The target is a bacterial DUF4404 family protein.

Target sequence: MAGSITVDRLVQELEKLKTQMDAGELKHSEYDQRLSRVIAELRERGIDADRAAITAALDGLLQKGTIVPSVRQHLEKRLGLTS

Starting antibody Fv, numbered sequentially along each chain: VH: QVQLVQSGAEVKKPGSSVKVSCKASGGTDDIYYISWVRQAPGQGLEWMGWISMVPGSTNYAQKFQGRVIITADESSNTAYMELNSLKSEDTAVYYCAKQNVYDGDDDDGRPKNNMGIWGQGTMVTVSS VL: DIVLTQTPLSLPVSLGDQASISCRSSQSLLDDDGNTYLHWYLQKPGQSPKLLIYKVSNRFSGVPDRFSGSGSGTDFTLKISRVEAEDLGVYFCSQGDVDEPQTFGAGTKLELK

Modelled complex:
């Protein structure tokens, strides 16, 4: 059953990528490829959450260092959180 | 149909700087790379560096480290290459080229790391 | 740094000829991921380079099937089965993925006799 992506799933995928990078398991290009795949899935399926929940999740990811500011900014654009 | 459009030709004096722009249009990729390659008159191609438009990482050829600054404005899909302390040997056509990040798991077999789309080139002339 | 040596530097042809261009690298281009990041470009006079072949043997979109690439390790070849006027120009081999410094061969000028 293909439904919208949950915020928890988005966070889990991004944390998985960070863990793999920290472990030296991914080259820079491999991280980018997988991040691109996450974004493509978001585009196809959408996200099942309100703006406040998404914003809080992105804030948490940025604060933990799981994502960098440019990734946060791009995700906000794709999720329609900026006008 | 992806296009890369570069800023116009420039004439510069030695010791000055130049900043060339490269705007990507017509593409749907979220993540892609812009490389900068130059070609002096009658010479071959010389890679200068690249930027990932997201997350914004850069990689510079050692020859240009300290003189080149590559930046990106992701909101306008535009990359910039700034070359400082210009000398006459910096006279060249400067190209940008787009590399895409593709999922290699698809059976279409598309490459991840080729420079498939090139800008039209920007002539920079450095003369005293 | 990986050095790419192209031969010949100049290749005079008649239209309809078969052409063959060699690129030799100073070390093996076989990457740990099993790919070989060796590419071919054509630059016509006054134009930007255009990608022809990527990863040794894959034709880029819109490239005619008269172009083929082959090779492995350190030795690579670009072949044109029947040269047409639009094929004239300078051919460059290049190596590198996005994670490593990229280098180019010096070029091979394909020109009419």
């Amino acid at each position: 059953m293909a439904g919208s992506i949950t915020v928890d799933r988005l966070v889990q995928e991004l944390e998985k990528l960070k863990t793999q990078m920290d472990a030296g398991e991914l080259k820079h290009s491999e991280y980018d490829q997988r991040l691109s795949r996450v974004i493509a899935e978001l585009r196809e399926r959408g996200i099942d959450a309100d703006r406040a929940a998404i914003t809080a999740a992105l804030d948490g990811l940025l604060q933990k260092g799981t994502i960098v500011p440019s990734v946060r900014q791009h995700l906000e654009k794709r999720l329609g959180l900026t006008s | 149909q992806v296009q890369l459009v570069q800023s116009g030709a420039e004439v510069k004096k030695p010791g000055s700087s130049v900043k060339v722009s490269c705007k990507a249009s017509g593409g749907t990729d979220d993540i892609y790379y812009i490389s900068w390659v130059r070609q002096a008159p009658g010479q071959g191609l010389e890679w200068m560096g690249w930027i990932s438009m997201v997350p914004g990482s850069t990689n510079y050829a050692q020859k240009f480290q300290g003189r080149v600054i590559i930046t990106a404005d992701e909101s306008s899909n535009t990359a910039y290459m700034e070359l400082n302390s210009l000398k006459s040997e910096d006279t060249a056509v400067y190209y940008c080229a787009k590399q895409n990040v593709y999922d290699g798991d698809d059976d279409d077999g598309r490459p991840k790391n080729n420079m498939g789309i090139w800008g039209q080139g920007t002539m920079v002339t450095v003369s005293s | 740094d990986i050095v790419l040596t192209q031969t010949p530097l100049s290749l005079p042809v008649s239209l309809g000829d078969q052409a063959s261009i060699s690129c030799r690298s100073s070390q093996s281009l076989l990457d740990d991921d099993g790919n070989t990041y060796l590419h071919w470009y054509l630059q016509k006079p006054g134009q930007s380079p255009k990608l022809l072949i990527y990863k040794v043997s894959n034709r880029f979109s819109g490239v005619p099937d008269r172009f083929s690439g082959s090779g492995s390790g350190t030795d690579f070849t670009l072949k044109i089965s029947r040269v047409e006027a639009e094929d004239l120009g300078v051919y460059f081999c290049s190596q590198g993925d996005v994670d490593e410094p990229q280098t180019f061969g010096a070029g091979t000028k394909l020109e009419l006799k």

All structures and binding effects described here come from computation rather than measurement.

## Variant 1: three edits across both chains

The variant combining heavy-chain Pro55 to Thr, light-chain Asp31 to Trp and light-chain Asp99 to His is predicted to bind far worse than the parent sequence. In the parent, Pro55 in CDR-H2 makes a backbone hydrogen bond to target Ser70, Asp99 in CDR-L3 lies against target Lys27 and hydrogen-bonds to Ser29, and Asp31 in CDR-L1 has no steady contact. The variant cannot be placed reliably on the target, and the loss cannot be assigned to any one edit.

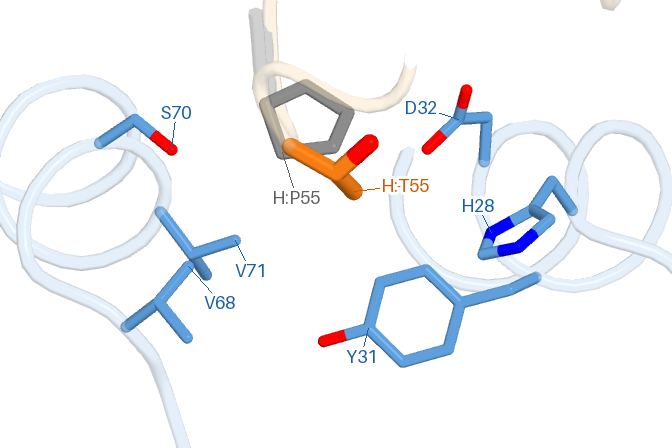
Heavy-chain Pro55 to Thr near target Val68, Ser70 and Val71, with the old side chain gray, the new one orange and target residues blue. The close-ups each come from a single predicted structure, whose polar contacts are dashed; the text counts only contacts that most of the models share.

## Variant 2: heavy-chain Ile31 to Arg

Introducing heavy-chain Ile31 to Arg is predicted to lower binding sharply. Ile31 in CDR-H1 rests against target Leu35, Ser36 and Ile39, a largely hydrophobic stretch of helix. With Arg, the binding geometry becomes uncertain. In this background, the long, charged side chain apparently fails to compensate for the lost hydrophobic fit.

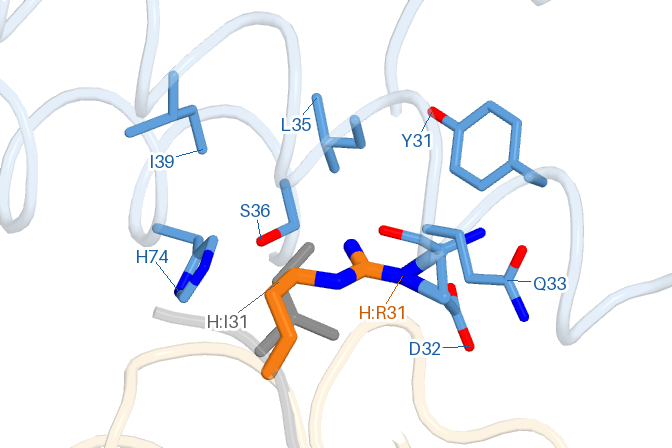
Heavy-chain Ile31 to Arg beside target Asp32, Leu35, Ser36 and Ile39.

## Variant 3: heavy-chain Asp105 to Tyr

Heavy-chain Asp105 to Tyr amounts to a downgrade in predicted binding. Asp105 in CDR-H3 has no persistent contact with the target, and the variant yields no dependable model of the complex. The contacts therefore do not explain the decline.

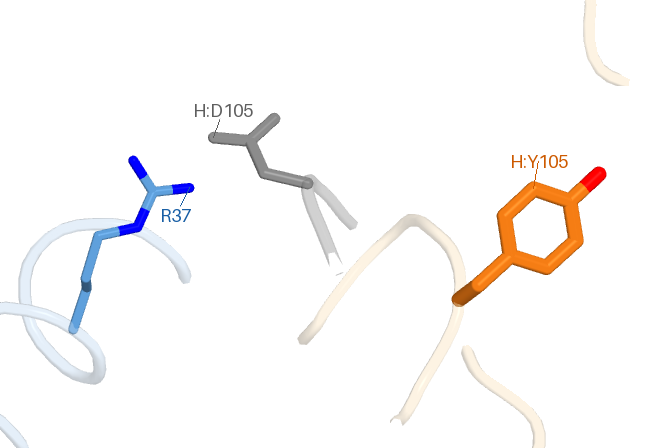
Heavy-chain Asp105 to Tyr with target Arg37, the variant overlaid on the parent's pose.

## Variant 4: heavy-chain Asp30 to Leu

The heavy-chain Asp30 to Leu variant is a worse predicted binder than the parent sequence. Asp30 in CDR-H1 forms salt bridges with target Arg43 and Arg78, hydrogen-bonds to His74 and contacts Ile39. The variant's placement is uncertain, but Leu can form neither salt bridges nor side-chain hydrogen bonds, which probably makes it a poor match for this basic patch.

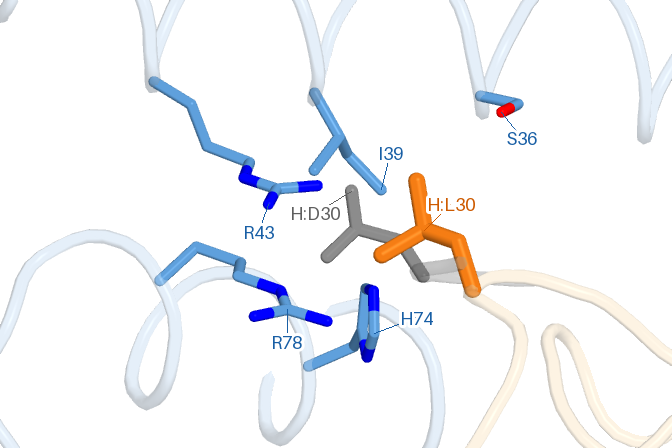
Heavy-chain Asp30 to Leu among target Ile39, Arg43, His74 and Arg78.

## Variant 5: heavy-chain Ser57 to Trp

Introducing heavy-chain Ser57 to Trp is predicted to raise binding. Ser57 in CDR-H2 only grazes target His28, whereas Trp sits against Met21, His28 and Tyr31 and hydrogen-bonds to Asp32. The broad indole ring probably covers nonpolar and aromatic surface that Ser is too small to reach. Heavy-chain framework Glu74 also gains a backbone hydrogen bond with target Lys77. This variant becomes the parent sequence.

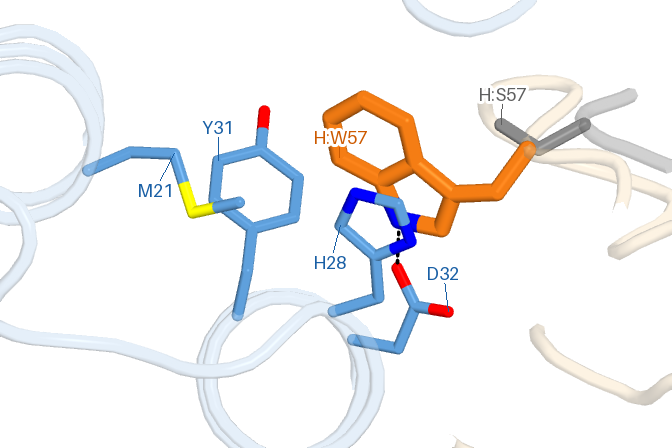
Heavy-chain Ser57 to Trp beside target Met21, His28, Tyr31 and Asp32.

## Variant 6: heavy-chain Ser52 to Arg

Heavy-chain Ser52 to Arg represents a large downgrade in predicted binding. Ser52 in CDR-H2 makes only marginal contact with target Asp32. Although Arg could in principle pair with that carboxylate, no well-defined complex emerges. The position may have too little room for so long a side chain.

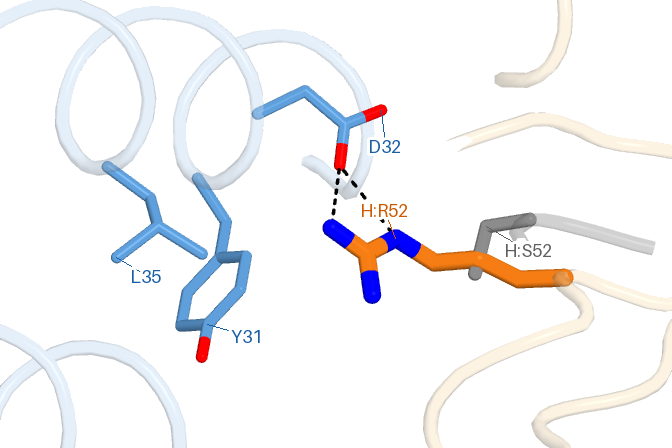
Heavy-chain Ser52 to Arg near target Tyr31, Asp32 and Leu35.

## Variant 7: heavy-chain Asp30 to Phe

The heavy-chain Asp30 to Phe variant is expected to bind worse than the parent sequence. The salt bridges to target Arg43 and Arg78 and the hydrogen bond to His74 disappear, and Phe merely brushes Ser36 and Ala40. Neighbouring heavy-chain Ile31 also loses contact with target Ile39. As with Leu, a nonpolar side chain seems unable to replace the carboxylate.

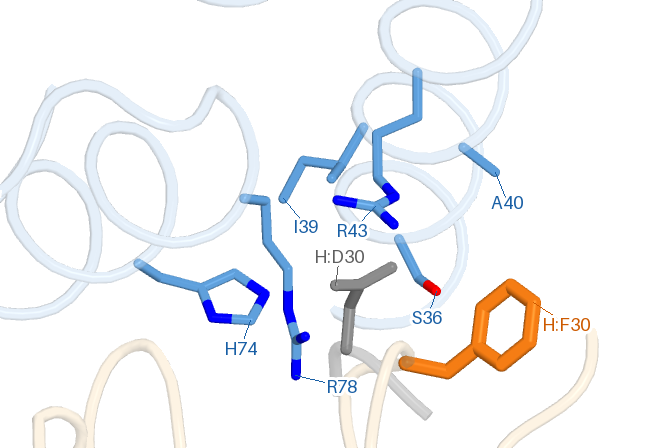
Heavy-chain Asp30 to Phe with target Ser36, Ala40, Arg43, His74 and Arg78.

## Variant 8: light-chain Asp99 to Ser

Introducing light-chain Asp99 to Ser is predicted to lower binding substantially. Asp99 lies against target Lys27 and hydrogen-bonds to both the backbone and the side chain of Ser29, while Ser keeps no steady contact. Being shorter and uncharged, Ser probably cannot reproduce these bonds, which removes a light-chain anchor.

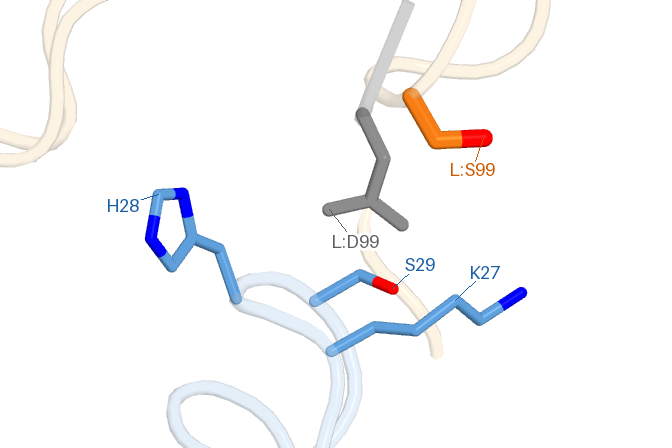
Light-chain Asp99 to Ser beside target Lys27, His28 and Ser29.

## Variant 9: heavy-chain Ile31 to Arg with Trp57 present

Heavy-chain Ile31 to Arg now amounts to an upgrade in predicted binding. Ile31 offers only nonpolar contact with target Asp32, Leu35, Ser36 and Ile39. Arg forms a salt bridge with Asp32, hydrogen-bonds to the Asp32 backbone and to Ser36, and lies along Leu35 and His74. Nearby contacts rearrange: heavy-chain Asp29 reaches target Lys77 and Arg78, and heavy-chain Trp50 meets target His28. Heavy-chain Asp30 gives up its contact with target Ile39 and its bonds to Arg43 and His74.

Only heavy-chain Trp57 distinguishes this variant from variant 2, so it may steady the complex in an orientation where Arg can reach its partners. This variant becomes the parent sequence.

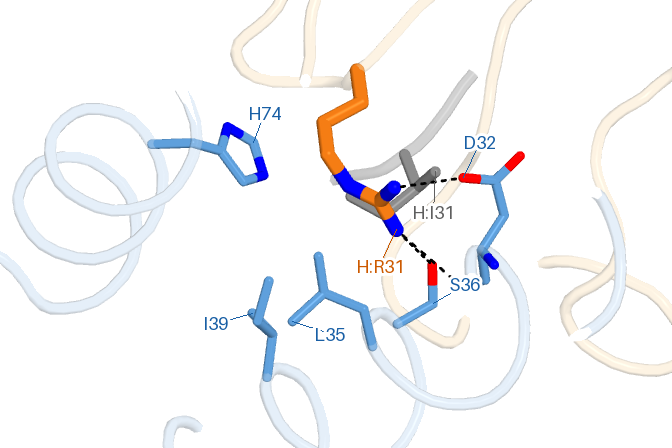
Heavy-chain Ile31 to Arg among target Asp32, Leu35, Ser36, Ile39 and His74.

## Variant 10: heavy-chain Tyr33 to Leu

The heavy-chain Tyr33 to Leu variant is a much worse predicted binder than the parent sequence. Tyr33 in CDR-H1 both rests against target Asp32 and hydrogen-bonds to it. With Leu, the modelled complex is unreliable. Leu lacks the ring and the hydroxyl, suggesting that hydrophobic bulk alone is insufficient here.

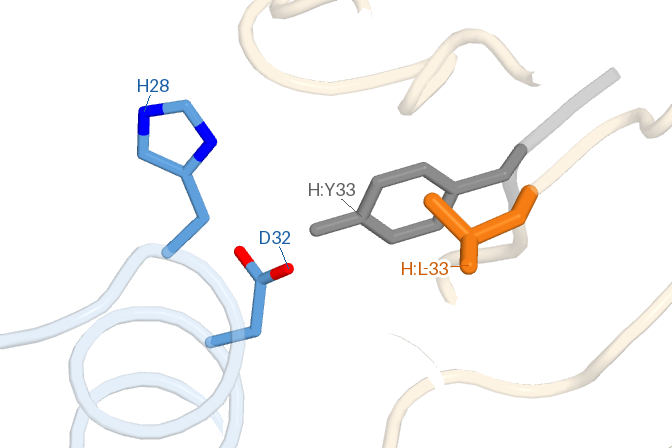
Heavy-chain Tyr33 to Leu near target His28 and Asp32.

## Variant 11: three heavy-chain edits

Introducing heavy-chain Tyr33 to Val, Val54 to Ala and Val101 to Ser together is predicted to lower binding sharply. In the parent, Tyr33 and CDR-H3 Val101 contact target Asp32, and CDR-H2 Val54 contacts target Ser70 and Val71. Every edit shrinks a contacting side chain, and the variant has no clear placement. Losing Tyr33 may be enough, given variant 10, but the individual effects are not separated.

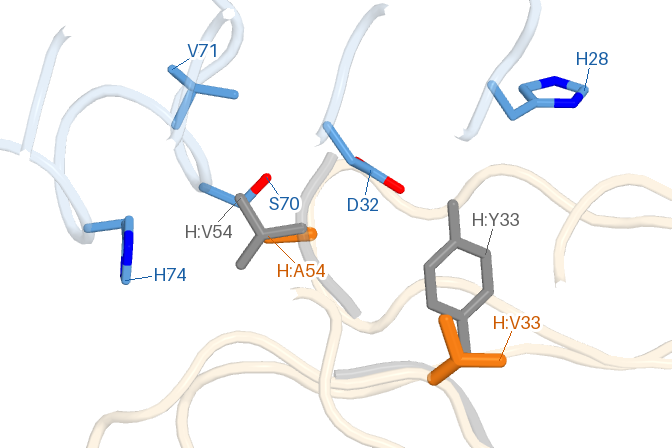
Heavy-chain Val54 to Ala and Tyr33 to Val with target His28, Asp32, Ser70 and Val71, the variant overlaid on the parent's pose.

## Variant 12: heavy-chain Arg31 to Asn

Heavy-chain Arg31 to Asn represents a large downgrade in predicted binding. Asn still hydrogen-bonds to target Asp32, but it loses the salt bridge and no longer reaches Leu35, Ser36 or His74. Heavy-chain Tyr102 and Asp103 also lose hydrogen bonds to target Ser36, and salt bridges gained elsewhere do not compensate. Polarity without the length and charge of Arg appears inadequate.

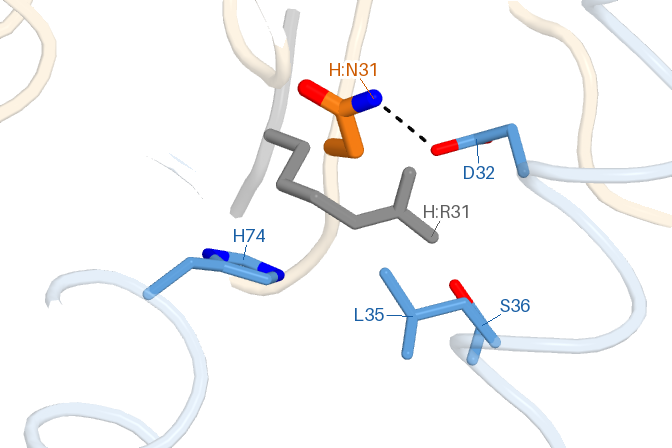
Heavy-chain Arg31 to Asn with target Asp32, Leu35, Ser36 and His74.

## Variant 13: edits in CDR-H3 and CDR-L3

The variant combining heavy-chain Tyr102 to Phe, heavy-chain Pro111 to Asp and light-chain Glu100 to Arg is predicted to bind better than the parent sequence. Tyr102 makes a backbone hydrogen bond to target Ser36, which Phe only skims. The other two positions have no steady target contact before or after. Heavy-chain Arg31 gains a hydrogen bond to target His74, while heavy-chain Asp103 loses one to target Ser36. These shifts do not clearly explain the gain, and no single edit can be credited. All three edits are carried into the new parent sequence.

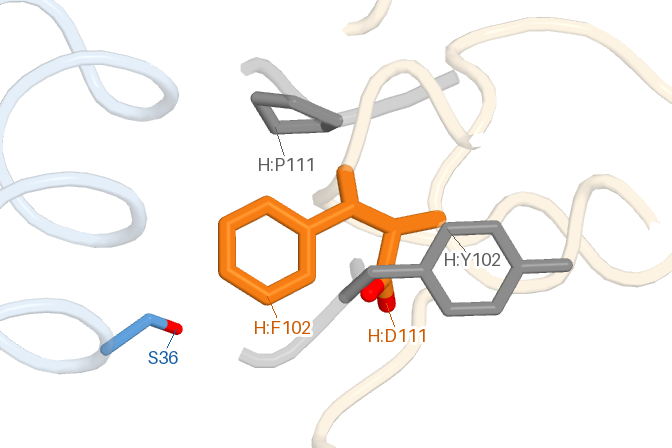
Heavy-chain Tyr102 to Phe and Pro111 to Asp with target Ser36, the old binder overlaid on the new pose.

## Variant 14: heavy-chain Tyr33 to Asn

Introducing heavy-chain Tyr33 to Asn is predicted to lower binding substantially. Asn retains none of Tyr's contact with target Asp32, and heavy-chain Trp50 separates from target His28. Since both Leu and Asn fall short, the position probably needs the reach of an aromatic ring together with a hydrogen-bond donor.

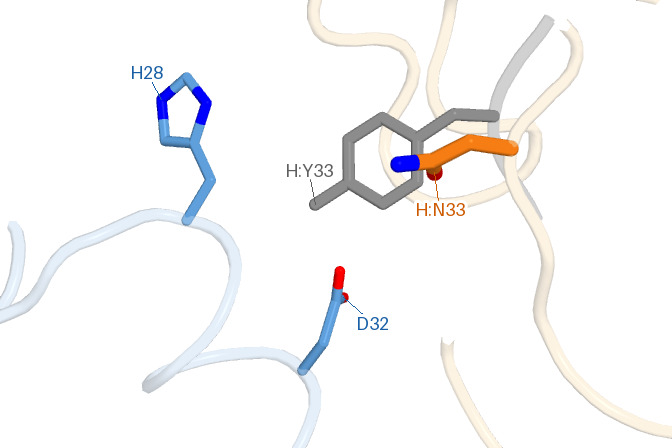
Heavy-chain Tyr33 to Asn near target His28 and Asp32.

## Variant 15: heavy-chain Arg31 to Val

Heavy-chain Arg31 to Val amounts to a large downgrade in predicted binding. Val touches target Asp32, Leu35 and Ser36 but makes none of Arg's polar bonds to Asp32, Ser36 and His74. Heavy-chain Asp30 recovers its bonds to target Arg43 and His74, while heavy-chain Asp29, Trp50 and Val54 each lose contact surface. The arrangement around Arg31 seems to be worth more than the restored Asp30 bonds.

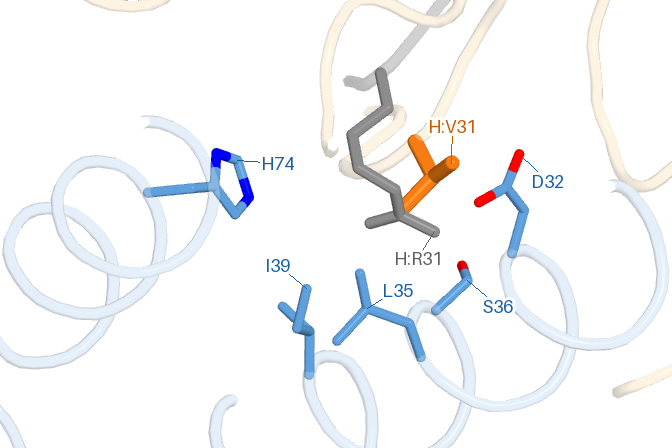
Heavy-chain Arg31 to Val with target Asp32, Leu35, Ser36 and His74.

## Variant 16: heavy-chain Arg31 to Ile

The heavy-chain Arg31 to Ile variant, which restores the starting residue, is a far worse predicted binder than the parent sequence. Like Val, Ile lies against target Asp32, Leu35 and Ser36 without bonding to them. Heavy-chain Trp50 and light-chain Asp99 also lose contacts with target His28. This supports the inference that, with Trp57 present, position 31 benefits from a long, positively charged hydrogen-bond donor.

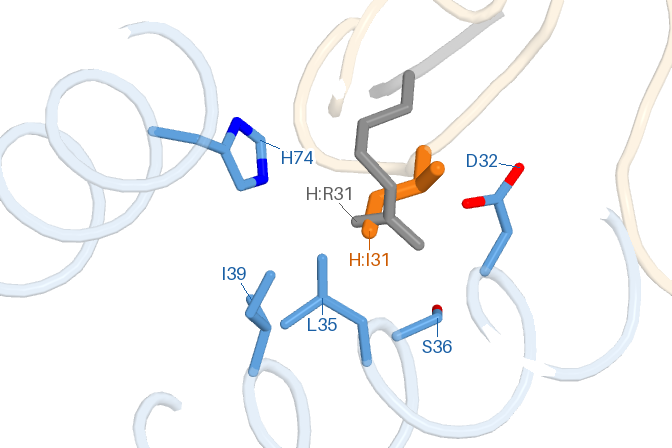
Heavy-chain Arg31 to Ile with target Asp32, Leu35, Ser36, Ile39 and His74.

## Final design and target preferences

Variant 13 is the best design overall. It carries heavy-chain Ile31 to Arg, Ser57 to Trp, Tyr102 to Phe and Pro111 to Asp, plus light-chain Glu100 to Arg. It is predicted to bind far better than the starting design, and its interface is modelled with confidence.

Final sequence: VH: QVQLVQSGAEVKKPGSSVKVSCKASGGTDDRYYISWVRQAPGQGLEWMGWISMVPGWTNYAQKFQGRVIITADESSNTAYMELNSLKSEDTAVYYCAKQNVFDGDDDDGRDKNNMGIWGQGTMVTVSS VL: DIVLTQTPLSLPVSLGDQASISCRSSQSLLDDDGNTYLHWYLQKPGQSPKLLIYKVSNRFSGVPDRFSGSGSGTDFTLKISRVEAEDLGVYFCSQGDVDRPQTFGAGTKLELK

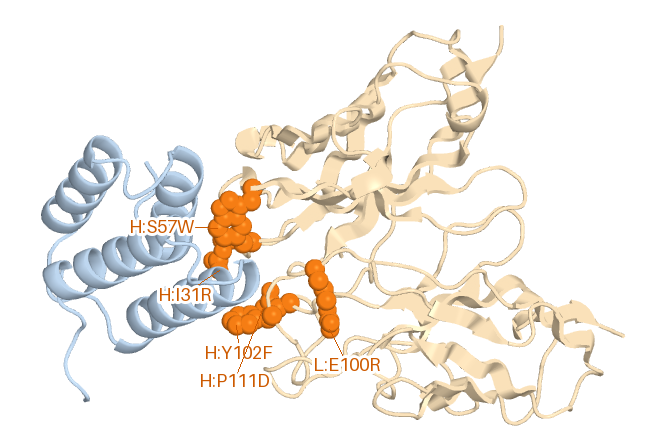
The final complex, with the target pale blue, the binder pale orange and side chains that differ from the start as orange spheres.

The predictions favor an interface centred on target Asp32, on a helical surface. Heavy-chain Arg31 supplies the opposite charge and extends to target Ser36 and His74, heavy-chain Tyr33 supplies a ring and a hydrogen bond, and heavy-chain Val101 adds nonpolar contact. They also favor a large aromatic side chain at heavy-chain 57, covering target Met21, His28 and Tyr31. Arg31 is favored only in designs that already contain this Trp. Heavy-chain Trp50 against target His28, and heavy-chain Val54 against target Ser70, Val71 and His74, extend the interface, although neither is tested alone.

At the edges, the models favor acidic binder residues. Light-chain Asp99 hydrogen-bonds to target His28 and Ser29, light-chain Asp31 and Asp32 pair with target Lys27, and heavy-chain Asp29 lies against target Lys77 and Arg78.

The predictions disfavor smaller replacements for heavy-chain Tyr33, shorter uncharged replacements for heavy-chain Arg31 once Trp57 is present, Arg at heavy-chain 52 and Ser at light-chain 99. They also disfavor Tyr at heavy-chain 105, for unclear reasons, and nonpolar residues at heavy-chain 30, at least in the Ile31 designs where Asp30 pairs with the target's arginines.